# Side-chain replacements in a minibinder against a DUF2478 domain

The binder covered a mostly helical surface of a DUF2478 domain-containing protein from Paracoccaceae, where nonpolar side chains and exposed backbone lay among scattered charges. All structures and outcomes were computed, not measured, with the effect of each sequence change inferred from how a model rated the interface.

Target sequence: MKLAYISQRGHGATGTCLTEAAEILTQAGVALQGTVTVPDPCIDPTCDMLIRVLPDGPVMRINQNLGSQSKGCRLDTGALEGVVMEVSRHGIGGRVMIVNKFGKLEAMGRGFVPLIAEALGAGTPVIVGVNAVNLPDLLSFAGDLGQELPPDPQMIANWALGQI

Starting binder, an 89-residue minibinder: MSRRERKRLKRRLKRVIRRLREEGVSPKVLNKLENAFDNGRSIALETIILQLIRKMRNSRLRRELRRFLRDYLRFFRAERRRRRRRRRD

Folding the sequences together gives this model.
Amino acid sequence: MKLAYISQRGHGATGTCLTEAAEILTQAGVALQGTVTVPDPCIDPTCDMLIRVLPDGPVMRINQNLGSQSKGCRLDTGALEGVVMEVSRHGIGGRVMIVNKFGKLEAMGRGFVPLIAEALGAGTPVIVGVNAVNLPDLLSFAGDLGQELPPDPQMIANWALGQI
Amino acid sequence: MSRRERKRLKRRLKRVIRRLREEGVSPKVLNKLENAFDNGRSIALETIILQLIRKMRNSRLRRELRRFLRDYLRFFRAERRRRRRRRRD
């Protein structure tokens, strides 16, 4: 149907690309729902652990509270489910859904997967970020629904504009 | 064990497909639904069922579709947990 995915090597690259695409779409007057990443001044900004709920929702942290030797990129699955709940509260009725990352929780069939399916079922275009590790699961779950887009914010925005 | 549950879900899906056909749903949509189940296309399957529910006037069939989807997703997620544990081990 209207599912697109972006897979760009490098931590944070896909997230940054989608955040820029969301800015283009917002300036074009498109009502958005879903999530984008924002820069994290406290840990590696390439880890995609600070999430803004679109269009004007809160910024939420989804990594575990870690000690000095811990990696800041470890997912707090409870926090991620909290973001999913917040998207449900804030973003219903957008013309385009952006999901910053199809990750480990989504590969389990959880996380953002129900929101993606609900949006697709309603005819809403969905753009999903995914890394190489989780891409095979996204493709397996989506079957023929998904198409790859170049990791170019303007091209992503143009695709979304053509779907609405 | 998961093979047995999959077979039970498939039989339920076949009954649901029969009722959907009686409601006038096209063979193309019904084939896509069955194909999505058979191939583990969980996002595709959920999307198709939600599209049908949005258009469905028959409230009993809507409830059956919702129950089937809930049970399918529970089964699917359990299968994913087993696969992820094996990969790590």

In the starting model, binder helix 3 ran from target Phe141 toward the stretch between Ala117 and Ala122, while helix 4 lay over target Met108, Gly109 and Phe141. Each variant was built on the baseline, the best design up to that point. All replacements were made in the binder.

## 1. p.Gly40Asn/p.Ala44Leu/p.Gln51Asp/p.Arg54His

This combination likely made the binder far looser than the starting design. On helix 3, Gln51 had rested against target Gly121 and Arg54 against target Ala122, whereas the shorter Asp51 and His54 only grazed the surface. Leu44 kept alanine's contacts, and loop position 40 stayed peripheral. Lost reach was a possible cause, although no replacement was isolated.

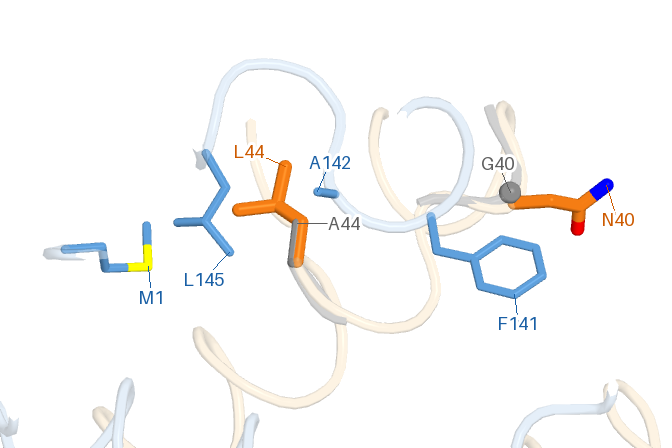
p.Ala44Leu and p.Gly40Asn near target Phe141 and Leu145, with old side chains in gray, new ones in orange and target residues in blue. Throughout, dashed lines are the polar contacts of just the one model drawn; the description keeps to bonds found in a majority of the models.

## 2. p.Arg41Gln

The p.Arg41Gln replacement improved predicted affinity for the target. In the loop before helix 3, Arg41 had hydrogen-bonded to the backbone of target Ser140 and leaned on target Gly143. Gln41 kept only the Gly143 contact, so the contacts did not explain the gain. This variant became the baseline.

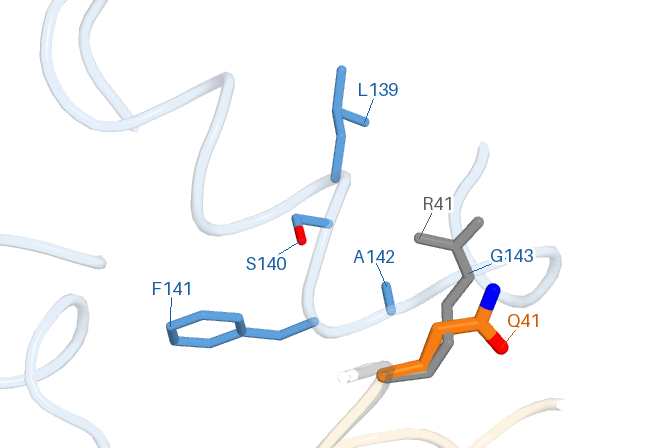
p.Arg41Gln beside target Ser140, Phe141 and Gly143.

## 3. p.Ala44Leu/p.Leu50Phe

Together, these helix 3 replacements strengthened modelled binding. Leu44 preserved the backbone hydrogen bond to target Phe141 and the contact with target Leu145, while Phe50, like the leucine before it, lay across target Ala117 and Glu118. Elsewhere, binder Lys32 formed a salt bridge with target Asp144, and binder Phe76 reached target Gly109.

The larger hydrophobic side chains may have covered the same patches more fully, though their contributions could not be separated. Both were carried forward.

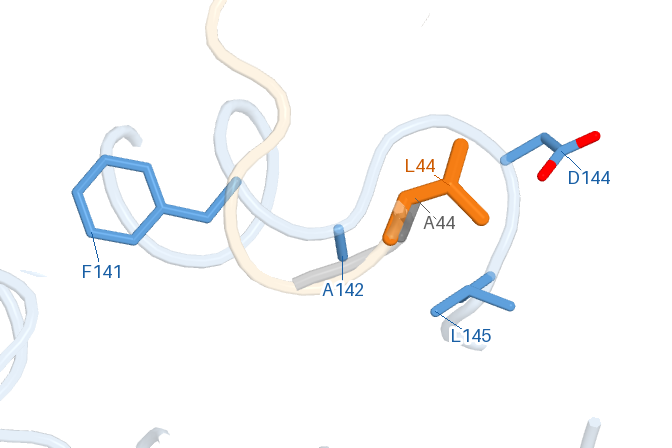
p.Ala44Leu with target Phe141, Asp144 and Leu145.

## 4. p.Thr47Gly

Judged against the baseline, p.Thr47Gly conferred greatly diminished predicted binding. Thr47, on helix 3, had nestled against target Met1 and Leu120, but glycine merely skimmed the target helix. Binder Ile43 also parted from target Val113, and binder Arg77 stopped pressing against target Gly109. Removing the side chain probably left a gap, and glycine's flexibility may have unsettled the helix.

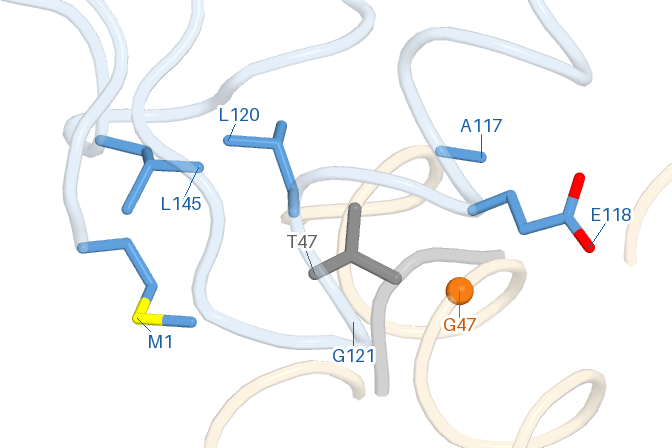
p.Thr47Gly among target Met1, Ala117, Leu120 and Gly121.

## 5. p.Lys32Arg/p.Leu44Glu/p.Ile48Thr/p.Phe50Ala

These changes sharply decreased the binder's computed affinity. Arg32, on helix 2, lacked lysine's salt bridge to target Asp144. Glu44 gained a hydrogen bond to that aspartate's backbone but brought a like charge close to it. Ala50 gave up the ring's coverage of target Ala117 and Glu118, and position 48 remained marginal. Repulsion and lost packing could both have contributed.

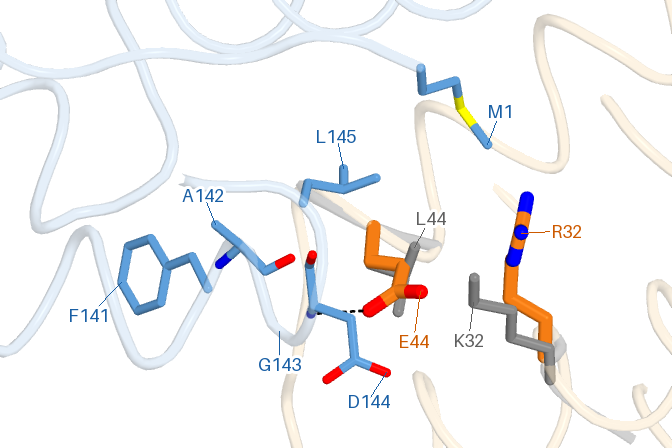
p.Leu44Glu and p.Lys32Arg near target Met1, Asp144 and Leu145.

## 6. p.Gly40Tyr/p.Thr47Ile/p.Arg80Ile/p.Arg84Asp

Relative to the baseline, this variant was likely a looser binder. Ile47 retained target Leu120 but traded target Met1 for Ala117, and Tyr40 stayed at the fringe. On helix 4, Ile80 still met target Met108 and Phe141, without arginine's hydrogen bond to the target Ala107 backbone or its salt bridge to target Asp137. Asp84 drew back from Met108.

Binder Arg83 took over the Asp137 bridge, but the Lys32 bridge and the contact between binder Phe76 and target Gly109 disappeared. The decline could not be assigned to any one change.

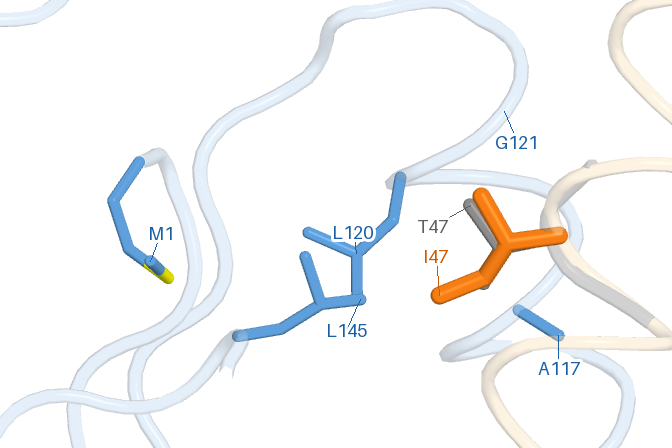
p.Thr47Ile facing target Met1, Ala117 and Leu120.

## 7. p.Gln51Gly

The p.Gln51Gly replacement left predicted affinity about as it was. Glutamine had lain against target Gly121, which glycine hardly reached. That contact apparently mattered little, in contrast to those of Thr47 one helical turn away. Gln51 was retained.

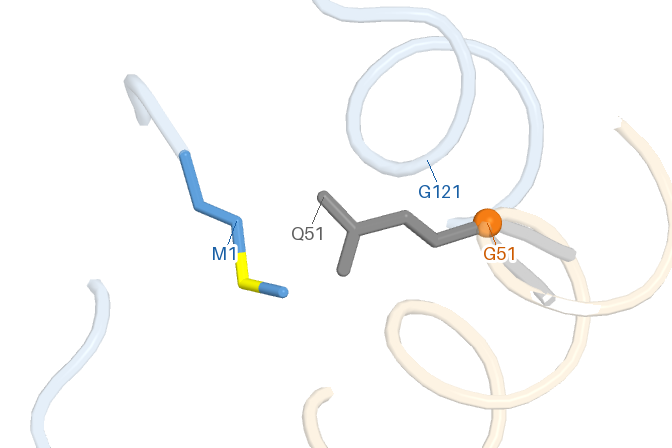
p.Gln51Gly opposite target Met1 and Gly121.

## 8. p.Phe50Tyr

Modelled binding was essentially unchanged by p.Phe50Tyr. Tyrosine covered target Ala117 and Glu118 just as phenylalanine had, suggesting that the ring supplied the useful surface and the hydroxyl added little. The baseline kept Phe50.

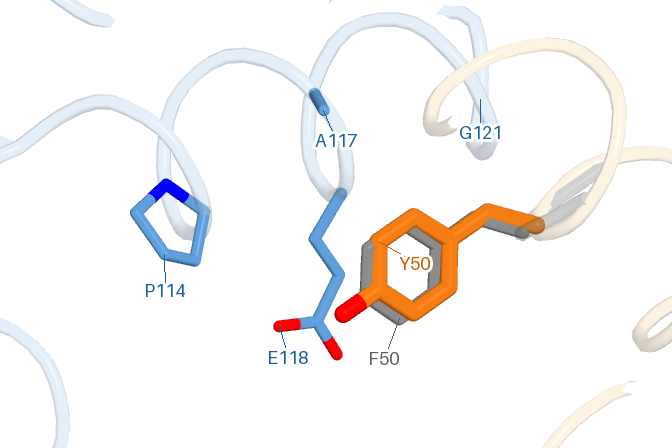
p.Phe50Tyr over target Ala117 and Glu118.

## 9. p.Leu44Asn/p.Glu46Tyr/p.Arg54Tyr/p.Arg84Lys

Against the baseline, this set conferred much weaker predicted binding. Asn44 kept the backbone bond to target Phe141 but placed a polar amide against target Leu145, plausibly a poorer match than leucine. On helix 3, Tyr46 held target Ala117 while losing glutamate's contact with Pro114. Tyr54 and Lys84 kept their predecessors' partners. The Lys32 bridge and binder Ile43's contact with target Val113 were also lost, leaving several possible causes.

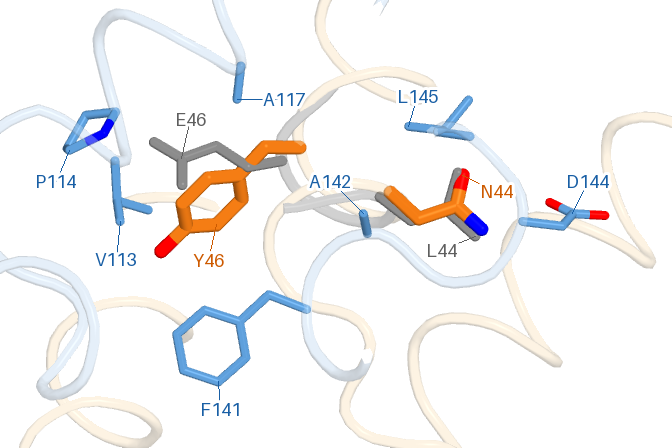
p.Leu44Asn and p.Glu46Tyr with target Pro114, Ala117, Phe141 and Leu145.

## 10. p.Lys32Arg/p.Thr47Gly

This pair greatly decreased the binder's expected affinity. Gly47 again lost hold of target Met1 and Leu120, Arg32 made no bridge to target Asp144, and the binder shifted on the surface. Binder Gln41 moved from target Gly143 to Asp144 and Leu145, and binder Leu44 lost its backbone bond to target Phe141. Since p.Thr47Gly alone had caused a large predicted loss, it was probably sufficient here too.

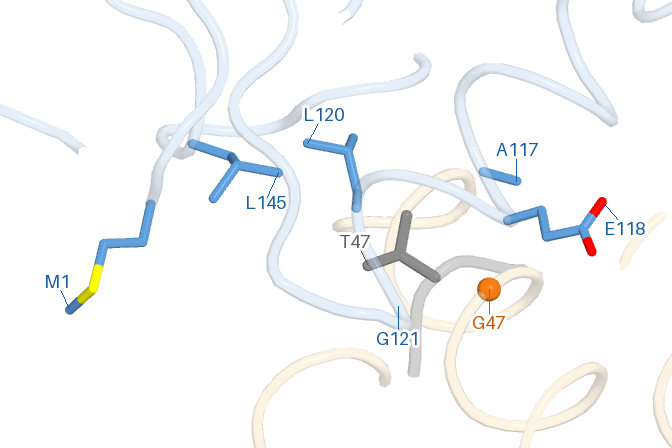
p.Thr47Gly near target Met1, Glu118, Leu120 and Gly121.

## 11. p.Lys32Arg/p.Gly40Asn

These replacements likely made the binder looser than the baseline. This time Arg32 maintained the salt bridge to target Asp144, and Asn40, like glycine, only brushed target Ser140 and Phe141. The contacts offered no explanation. The loop may have benefited from glycine's backbone freedom, but position 40 was never changed alone.

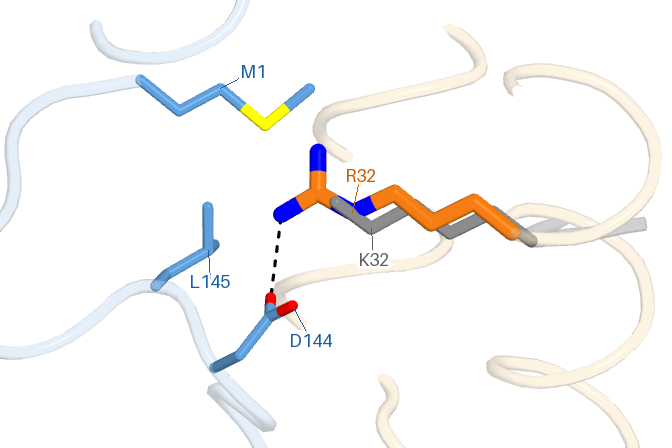
p.Lys32Arg alongside target Asp144 and Leu145.

## 12. p.Glu46Asp

With p.Glu46Asp, computed affinity stayed about the same. The shorter acid remained against target Ala117 but no longer reached Pro114, and binder Ile43 separated from target Val113. Neither lost contact seemed essential. Glu46 stayed in the baseline.

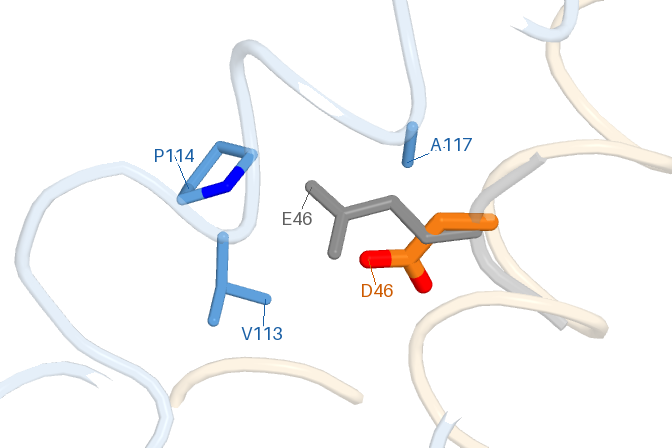
p.Glu46Asp beside target Val113, Pro114 and Ala117.

## 13. p.Glu46Val

The p.Glu46Val replacement weakened predicted binding. Valine kept target Ala117 and lost Pro114, which binder Leu73 picked up, while binder Ile43 again left target Val113. Aspartate had incurred the same losses without penalty, so they did not account for the result. Valine's branching near the backbone may have suited this helical position poorly.

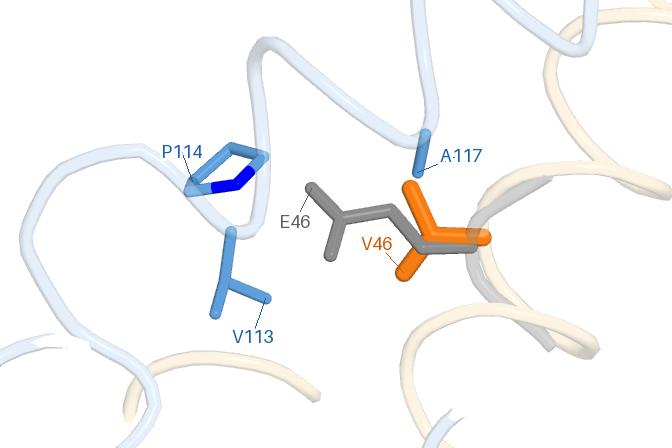
p.Glu46Val next to target Val113, Pro114 and Ala117.

## 14. p.Phe76Met

Compared with the baseline, p.Phe76Met conferred severely diminished modelled binding. From helix 4, the Phe76 ring had rested on target Gly109 and Phe141, whereas methionine found no lasting partner on the target. Hydrophobicity alone was apparently insufficient. A flat, rigid ring probably fitted better against the exposed glycine backbone and the target's own aromatic ring.

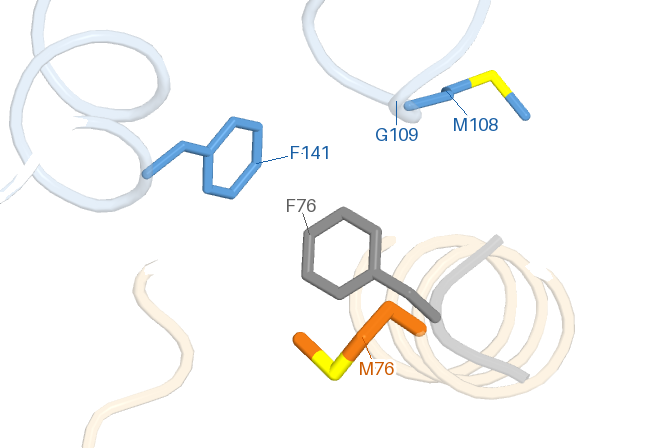
p.Phe76Met near target Met108, Gly109 and Phe141.

## 15. p.Met1Ser/p.Glu46Met/p.Arg80Met/p.Arg83Lys

These changes increased the binder's predicted affinity. Met80 stayed against target Met108 and Phe141, giving up arginine's bonds to target Ala107 and Asp137. Met46 held target Ala117 while binder Leu73 took over Pro114, and binder Ile43 lost target Val113. Lys83 came within grazing distance of Asp137, and binder position 1 remained away from the interface.

Unbranched, nonpolar methionines may have suited both hydrophobic patches better than charged residues, although no replacement could be credited alone. The whole set entered the baseline.

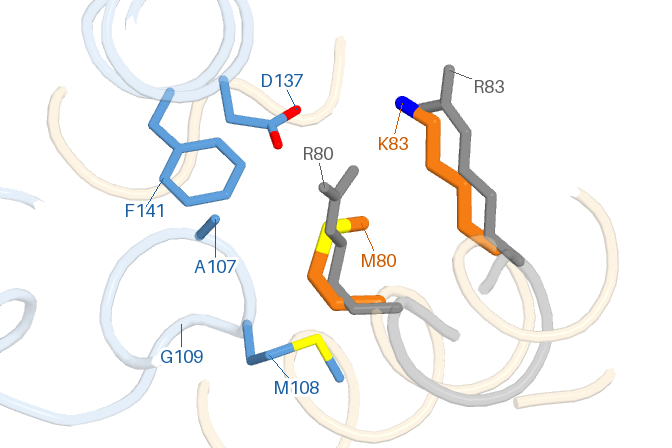
p.Arg80Met and p.Arg83Lys with target Met108, Asp137 and Phe141.

## 16. p.Ser2Leu

The p.Ser2Leu replacement likely left the binder neither tighter nor looser. Neither serine nor leucine engaged the target from this N-terminal position, so the added hydrophobic surface presumably had nothing to cover. Ser2 was kept.

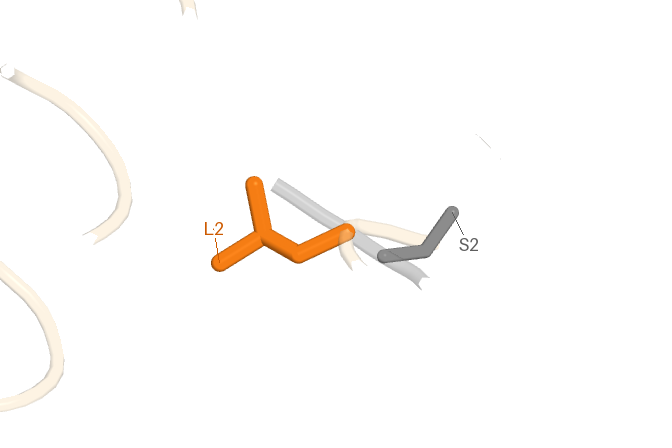
p.Ser2Leu, with no target residue close enough to be drawn.

## 17. p.Thr47Trp/p.Ile48Asp

This pair drastically weakened predicted affinity. Previously, Thr47 had fitted against target Met1 and Leu120, with Ile48 outside the interface. The variant could not be placed reliably on the target, so its contacts were unknown. Tryptophan may have been too bulky, or aspartate may have destabilized helix 3.

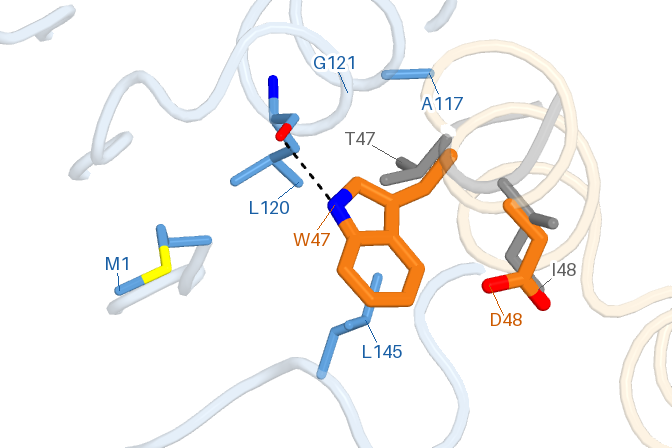
p.Thr47Trp and p.Ile48Asp with target Met1, Leu120 and Leu145.

## 18. p.Ile48Val

The p.Ile48Val replacement left modelled binding roughly unchanged. Isoleucine had made no consistent target contact, and valine only skirted target Met1. Binder Lys32 lost its bridge to target Asp144 at no evident cost, suggesting that this bridge was dispensable. Ile48 was retained.

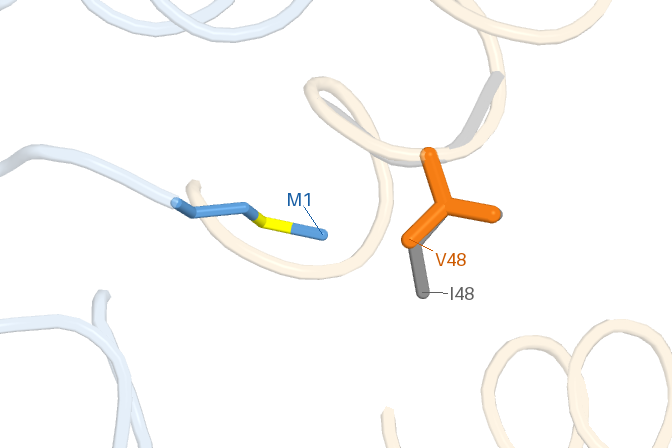
p.Ile48Val near target Met1.

## The resulting design and the target's preferences

The best design was variant 15, carrying p.Met1Ser/p.Arg41Gln/p.Ala44Leu/p.Glu46Met/p.Leu50Phe/p.Arg80Met/p.Arg83Lys. Its interface was modelled with confidence, and its predicted binding was far better than that of the starting design.

Final binder: SSRRERKRLKRRLKRVIRRLREEGVSPKVLNKLENAFDNGQSILLMTIIFQLIRKMRNSRLRRELRRFLRDYLRFFRAEMRRKRRRRRD

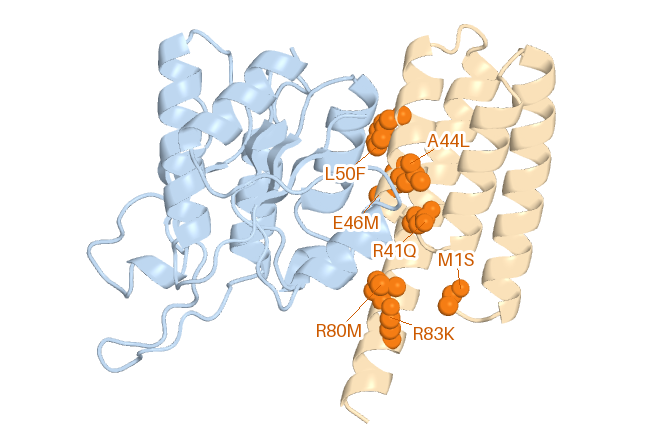
The whole final complex, with the target in pale blue, the binder in pale orange and side chains that differ from the start as orange spheres.

The predictions favored a largely nonpolar interface centered on target Phe141, whose backbone hydrogen-bonded to that of binder residues 42 to 44. The clearest side-chain preferences were for the phenylalanine ring at binder position 76, against target Gly109 and Phe141, and a compact threonine at 47, against target Met1 and Leu120. Neutral glutamine was preferred to arginine at 41.

Support for other binder positions came mainly from combined changes. The predictions favored leucine at 44 beside target Leu145, an aromatic ring at 50 over target Ala117 and Glu118, methionine at 46 against Ala117, and methionine at 80 against target Met108 and Phe141. Binder positions 2, 48 and 51 tolerated the single replacements tried.

The predictions argued against glycine at binder position 47, valine at 46 and methionine at 76. Less certainly, they disfavored polar or acidic residues at 44, alanine at 50, replacement of Gly40, and tryptophan at 47 paired with aspartate at 48. Overall, close packing appeared to matter more to this target than preserving any particular salt bridge.